# Designing a minibinder for a bacterial LTXXQ motif family protein

The target is a bacterial LTXXQ motif family protein: MKKIIVLLLLLTVSVAQAQKNQKAVALAEKLSKVMEFDEDQNAKLLELILDRNNKKRALRKEYADDKDTFKVKAKEVEKAYNKDLRVLAGIEKFKLLVVYRKAKRAANN

The starting binder is: SIHYISKENHSELIKFARSLKFSDKDISDMKKWMKDNGYVIVPPPPQDLTPEEVIELIWNIIMEFLSD

Structure prediction before any mutation:
């Protein structure tokens, strides 16, 4: 009985982890198409996305009762991610992301 | 929160944004967004930014604006 409950909990955790990774994989593939990344750059981009997501998740737990500090710290994580992405992409490919973001912002307004 | 930006770095930001093909409307929208987000143009601070730090500041402003 207890072993079955532990197995079900492990399966539930594994499914949640797969869903989080699946969203990160989809985002990496989308942004790789935007920036014209090869397979190596796509794999490295996925690592950057997962690192950002993990850091934000940890901040959300640590600052659950302090939303102002969470916002400040989350912005710093995002700034670091954008810097790492700029280094990964190089200036030419990163400008393609800027074009994409400008178009997306215009469509949402 | 308050973010201070020198007159010189603000001018560099606008020049850089234009090099990224920001329209006059995009520039106007970004200036309004900066004002609404606590950016204040001030005389140069006692501590100068390195060229790399200026580039980082400019990129951070642009990417944060575009994510708004």
């Amino acid at each position: 009985m207890k072993k079955i409950i532990v197995l079900l909990l492990l399966l539930t955790v594994s499914v949640a982890q797969a869903q989080k990774n699946q969203k990160a994989v989809a985002l990496a593939e989308k942004l790789s198409k935007v920036m014209e990344f090869d397979e190596d750059q796509n794999a490295k981009l996925l690592e950057l996305i997962l690192d950002r997501n993990n850091k934000k998740r940890a901040l959300r737990k640590e600052y659950a009762d302090d939303k102002d500090t969470f916002k400040v710290k989350a912005k710093e994580v995002e700034k670091a991610y954008n810097k790492d992405l700029r280094v990964l992409a190089g200036i030419e490919k990163f400008k393609l992301l800027v074009v994409y973001r400008k178009a997306k912002r215009a469509a949402n307004n | 929160s308050i973010h201070y930006i020198s007159k010189e770095n603000h001018s560099e930001l606008i020049k850089f944004a234009r090099s990224l093909k920001f329209s006059d409307k995009d520039i106007s929208d970004m200036k309004k967004w900066m004002k609404d987000n606590g950016y204040v143009i001030v005389p140069p601070p006692p501590q100068d930014l390195t060229p790399e730090e200026v580039i980082e500041l400019i990129w951070n402003i642009i990417m944060e604006f575009l994510s708004d």

All structures and outcomes here come from comparing computed predictions, and none is measured.

## Mutant 1

The binder's F22 rests on target K102, E56 touches K83 and pairs with R86, and L66 lies against V98, R101 and K102. Should the combination of F to D at position 22, E to Q at position 56 and L to D at position 66 be avoided?

Prediction: Yes, modelled binding drops sharply, and no reliable pose emerges. Lost nonpolar contact may contribute, but the replacements cannot be judged separately. The starting binder remains the working design.

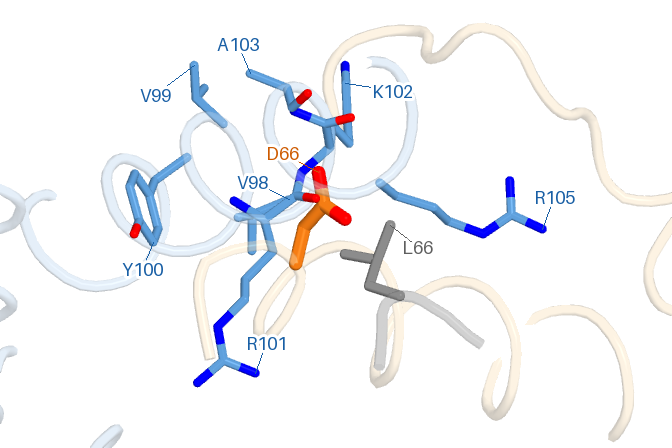
L to D at position 66, overlaid on the earlier pose, with the old side chain gray, the new one orange and target residues, including V98, R101 and K102, blue. In every panel, a dashed line is a polar contact in that particular model; the description keeps to bonds found in a majority of the models.

## Mutant 2

The binder's M63 nestles against target N82 and F94. What happens to affinity with M to W at position 63?

Prediction: Computed affinity falls, and the binder's placement becomes uncertain. The rigid indole may be too bulky here.

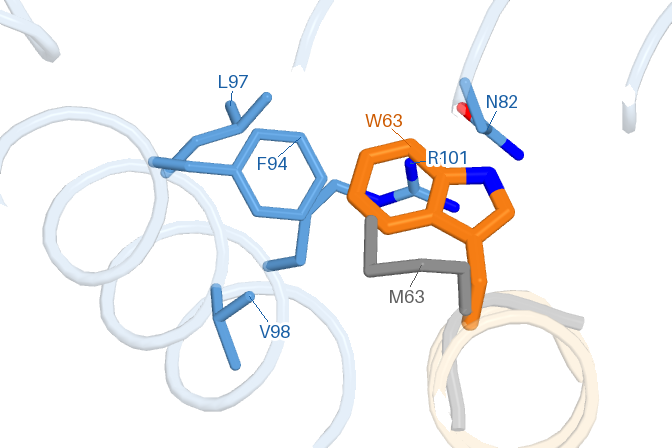
M to W at position 63, near target N82 and F94.

## Mutant 3

The binder's K21 backbone hydrogen-bonds to target K102, N60 touches K79, and L66 meets V98, R101 and K102. Do K to W at position 21, N to Q at position 60 and L to E at position 66 undermine the working design?

Prediction: Yes, severely, leaving no dependable pose. Putting a charge where leucine packs is one possible cause.

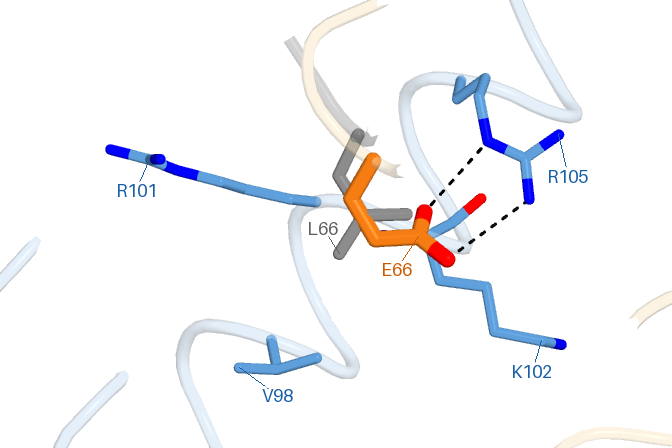
L to E at position 66, near target V98, R101 and K102.

## Mutant 4

The binder's N60 leans on target K79. With N to D at position 60, is binding expected to be less or more avid?

Prediction: About equally avid, so the replacement is not kept. D60 still touches K79 but forms no salt bridge, which may explain why the charge adds little.

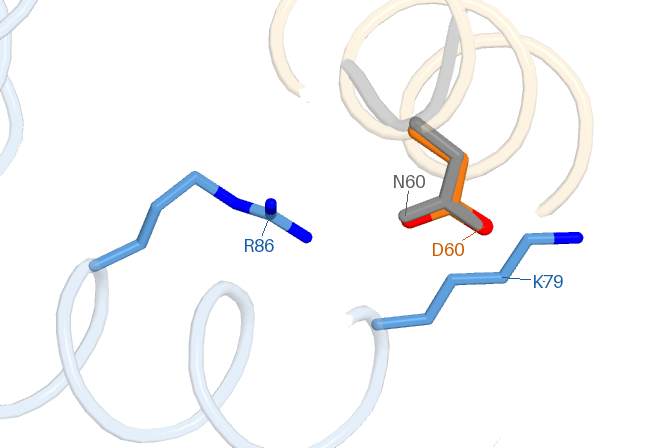
N to D at position 60, near target K79 and R86.

## Mutant 5

The binder's M30, in helix 2, has no lasting target contact, while N60 touches target K79. Should M to L at position 30 with N to D at position 60 be avoided?

Prediction: No, the pair boosts modelled binding, and both enter the working design. D60 stays against K79 and L30 gains no partner, so contacts do not explain the gain. Since D60 alone is neutral, leucine probably matters, perhaps by steadying the fold.

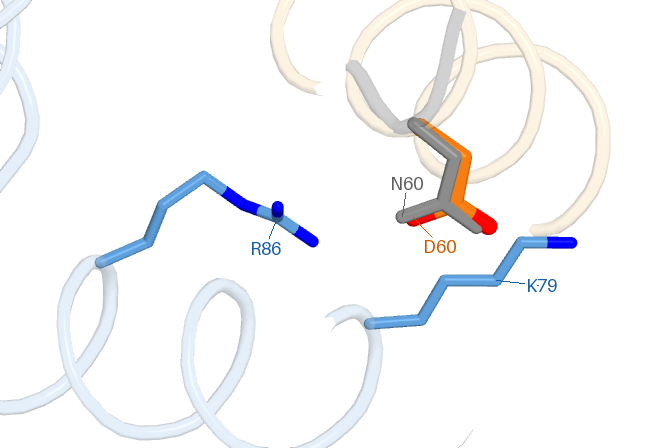
N to D at position 60, with target K79 and R86.

## Mutant 6

The binder's K21 backbone and F22 both engage target K102, and E64 forms a salt bridge with target K75. What happens to affinity with K to W at position 21, F to D at position 22 and E to Q at position 64?

Prediction: Expected affinity falls steeply, with no trustworthy pose. Losing an aromatic contact and a charge pair together may loosen separate parts of the interface.

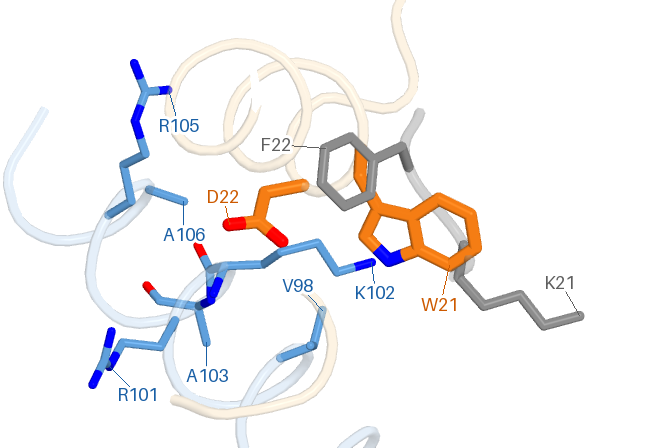
K to W at position 21 and F to D at position 22, overlaid on the earlier pose near target K102 and R105.

## Mutant 7

The binder's D26, in helix 2, only grazes target K102. Does D to E at position 26 undermine the working design?

Prediction: No, it builds on it and is carried forward. E26 forms a salt bridge with K102, probably because the extra methylene brings its carboxylate within reach. The gain comes even though binder L20 loses contact with target V98.

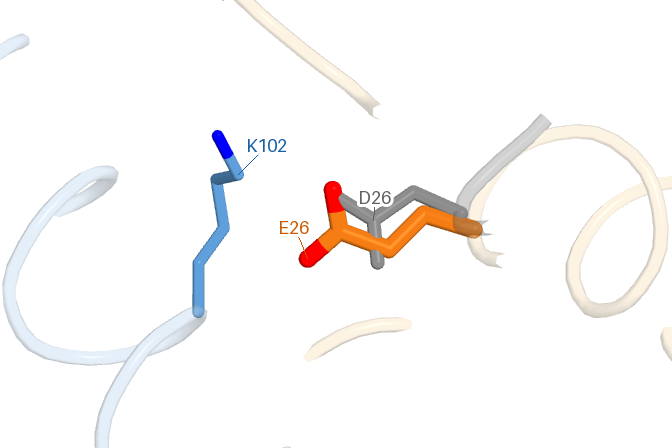
D to E at position 26, beside target K102.

## Mutant 8

The binder's S67, in the terminal loop, brushes target R101. With S to P at position 67, does the mutant bind less or more avidly than the working design?

Prediction: Far less avidly, and the binder cannot be placed reliably. So faint a contact hardly explains this; proline may restrict the backbone unfavorably in this sequence.

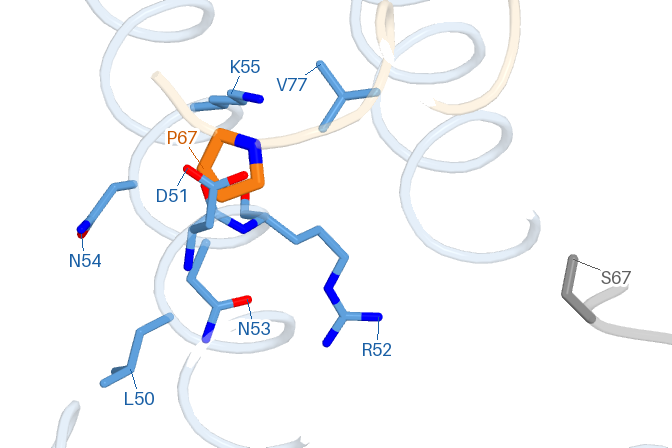
S to P at position 67, overlaid on the earlier pose, with target residues including R52 and V77.

## Mutant 9

The binder's E56 pairs with target K83, F65 rests on R105, and L66 meets R101 and K102. Should the combination of E to D at position 56, F to W at position 65 and L to Y at position 66 be avoided?

Prediction: Yes, computed binding drops greatly, without a credible pose. The shorter acid may lose reach, or the larger rings may crowd the interface.

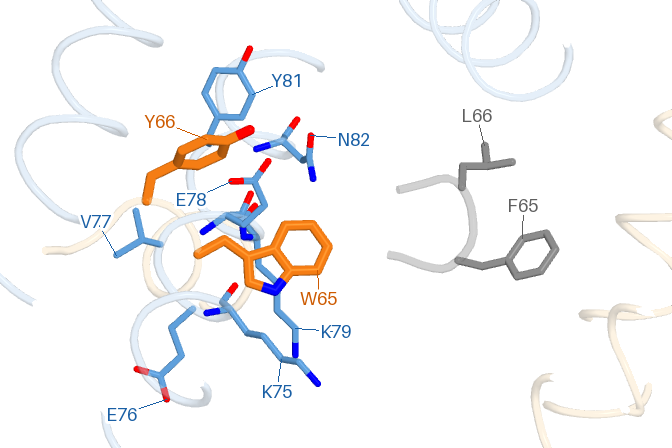
F to W at position 65 and L to Y at position 66, overlaid on the earlier pose, with target residues including K75, K79 and Y81.

## Mutant 10

The binder's P44 sits in a loop without steady target contact. What happens to affinity with P to G at position 44?

Prediction: Modelled affinity rises, and G44 joins the working design. It makes no steady contact either, so the interface offers no explanation. A more flexible loop might let the helices settle better.

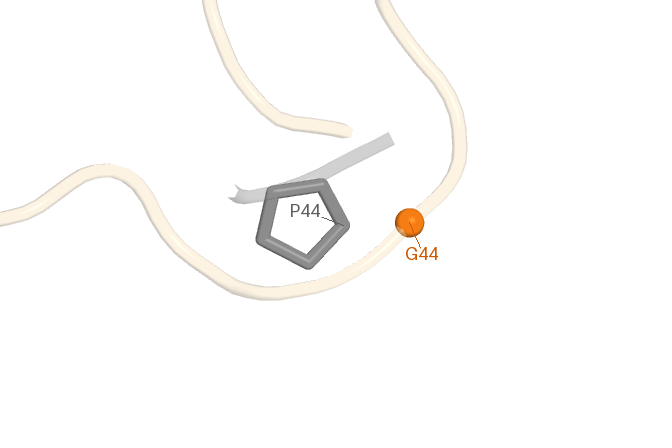
P to G at position 44, with the old binder overlaid on the new pose and no target residue close enough to draw.

## Mutant 11

The binder's M63, in helix 3, contacts target N82 and F94. Does M to A at position 63 undermine the working design?

Prediction: Yes, badly. A63 keeps N82 but loses F94, and binder E56 stops packing against target K83. A new salt bridge from binder D60 to target R86 does not compensate. Alanine probably leaves a gap while offering no interaction in return.

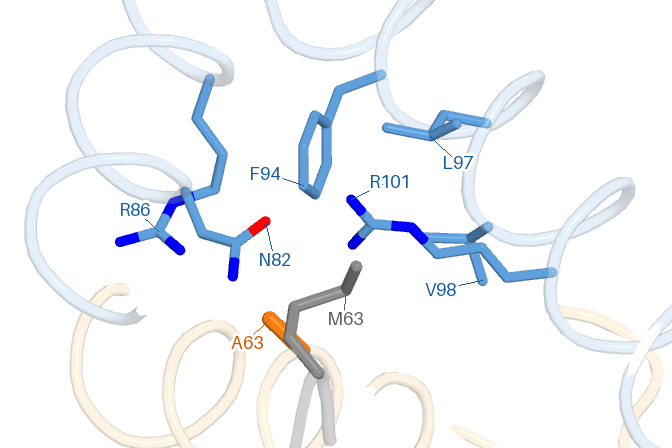
M to A at position 63, near target N82, R86 and F94.

## Mutant 12

The binder's loop residue K21 makes a backbone hydrogen bond to target K102. With K to Q at position 21, is binding expected to be less or more avid?

Prediction: About equally avid, and K21 stays. Glutamine preserves the bond, plausibly because a backbone contact depends little on the side chain.

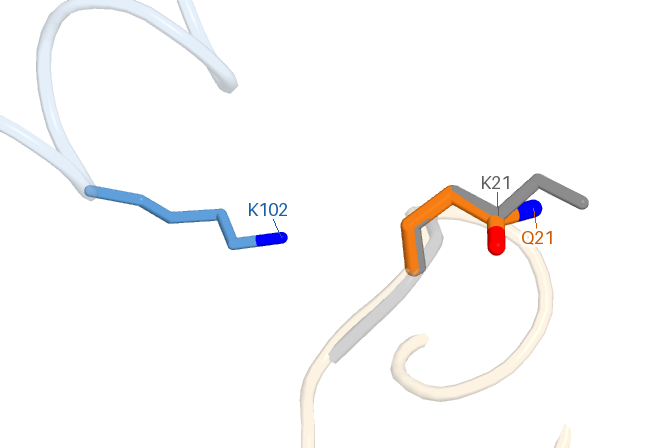
K to Q at position 21, beside target K102.

## Mutant 13

The binder's K21 backbone bonds to target K102, L66 lies against V98, R101 and K102, and D68 skims R105. Should the combination of K to F at position 21, L to V at position 66 and D to E at position 68 be avoided?

Prediction: Yes, modelled binding drops. F21 and E68 preserve the earlier contacts, and binder S67 gains a hydrogen bond to target R101, but V66 reaches only R101. Valine's shorter reach is a likely cause, though it is not tested alone.

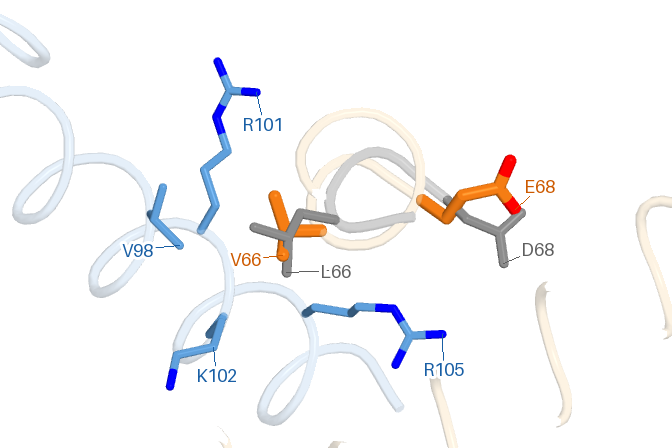
L to V at position 66 and D to E at position 68, near target V98, R101, K102 and R105.

## Mutant 14

The binder's D60 touches target K79, M63 meets N82 and F94, and S67 now has no steady partner. What happens to affinity with D to N at position 60, M to D at position 63 and S to P at position 67?

Prediction: Computed affinity rises, and all three enter the working design. N60 keeps K79, and P67 grazes target R101. D63 retains N82 and trades F94 for salt bridges with target R86 and R101. Binder E26 now also packs against target K102, while binder L66 loses V98 but gains R105 and a backbone hydrogen bond to R101. Binder E56 loses its packing against target K83.

Pairing with the arginines may repay the lost nonpolar contact, as alanine cannot, but no replacement can take sole credit. Proline's poor showing in mutant 8 suggests that its effect depends on the surrounding sequence.

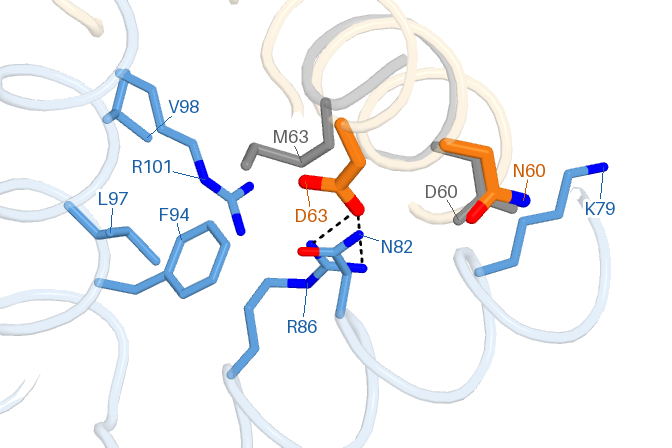
M to D at position 63 and D to N at position 60, near target K79, N82, R86 and R101.

## Mutant 15

The binder's L20 rests on target K95, N60 on K79 and F65 on R105, with backbone hydrogen bonds from L20 to K102 and F65 to R105. Do L to D at position 20, N to L at position 60 and F to M at position 65 undermine the working design?

Prediction: Yes, heavily, and no convincing pose remains. Losing leucine and phenylalanine against the target's long basic side chains may be responsible.

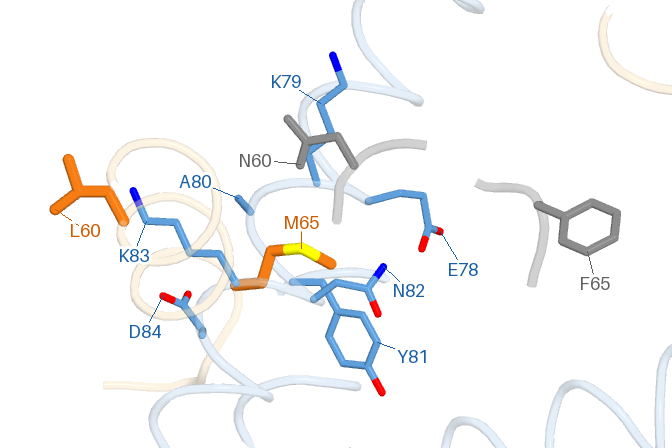
F to M at position 65 and N to L at position 60, overlaid on the earlier pose, with target residues including K79, N82 and K83.

## Mutant 16

The binder's L66 lies against target R101, K102 and R105, and its backbone bonds to R101. With L to Q at position 66, is binding expected to be less or more avid?

Prediction: Much less avid, with no reliable pose. A polar amide probably suits the hydrocarbon stems of these basic residues less well than leucine does.

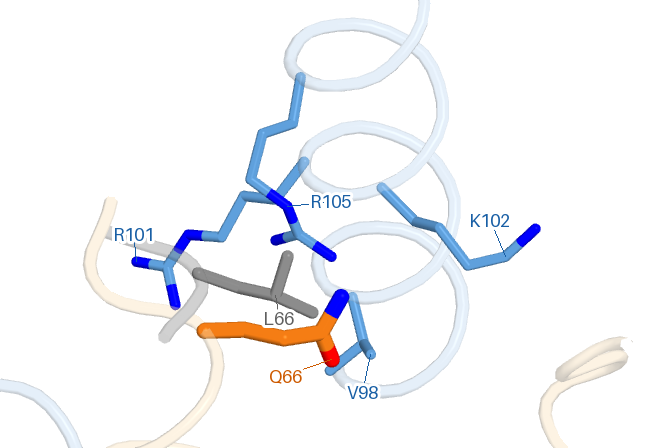
L to Q at position 66, near target R101, K102 and R105.

## Mutant 17

The binder's E56 forms a salt bridge with target K83, while L66 engages target R101, K102 and R105. Should E to L at position 56 with L to M at position 66 be avoided?

Prediction: Yes, expected binding drops sharply, and the pose is uncertain. L56 cannot form a salt bridge, and methionine may fit less snugly than leucine; either could be responsible.

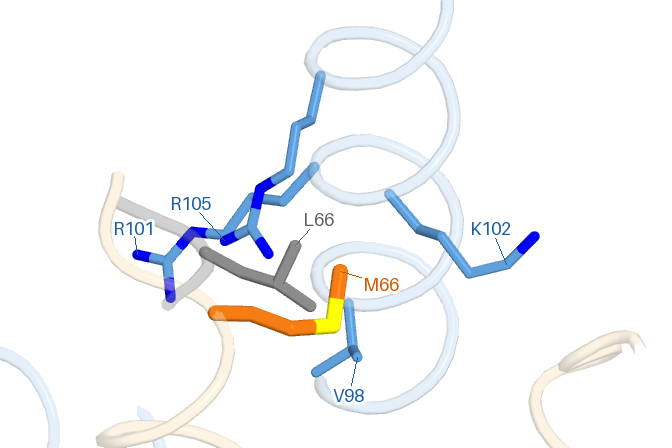
L to M at position 66, near target R101, K102 and R105.

## What does this target want from a binder?

The best design is mutant 14: SIHYISKENHSELIKFARSLKFSDKEISDLKKWMKDNGYVIVPGPPQDLTPEEVIELIWNIIDEFLPD

It is predicted to bind far better than the start. It carries D to E at position 26, M to L at position 30, P to G at position 44, M to D at position 63 and S to P at position 67.

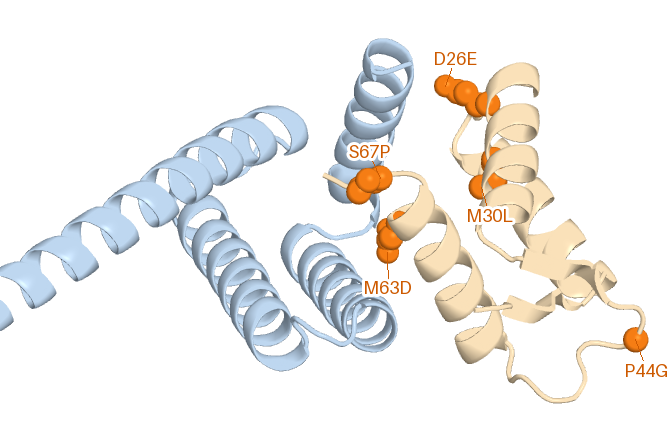
The final complex, with the target pale blue, the binder pale orange and side chains that differ from the start as orange spheres.

The predictions favor acids that can reach the target's basic residues. Binder E26 pairs with target K102, E56 with K83, D63 with R86 and R101, E64 with K75, and D68 with R52 and R101. Charge alone seems insufficient, since asparagine and aspartate fare alike at position 60.

They also favor substantial nonpolar side chains: binder L20 against target K95, F22 against K102, F65 against R105, and L66 against R101, K102 and R105. Binder W59, never varied, covers target R86, I91, F94 and V98. Position 21 works through its backbone and accepts glutamine, while L30 and G44 appear to help indirectly.

The predictions argue against tryptophan or alanine at position 63, and against proline at position 67 as a lone change. Every mutant replacing L66 fares worse, though only glutamine is tested alone. Replacements of L20, F22, E56, E64 and F65 occur only in losing combinations, so keeping them is prudent, but their individual importance remains uncertain.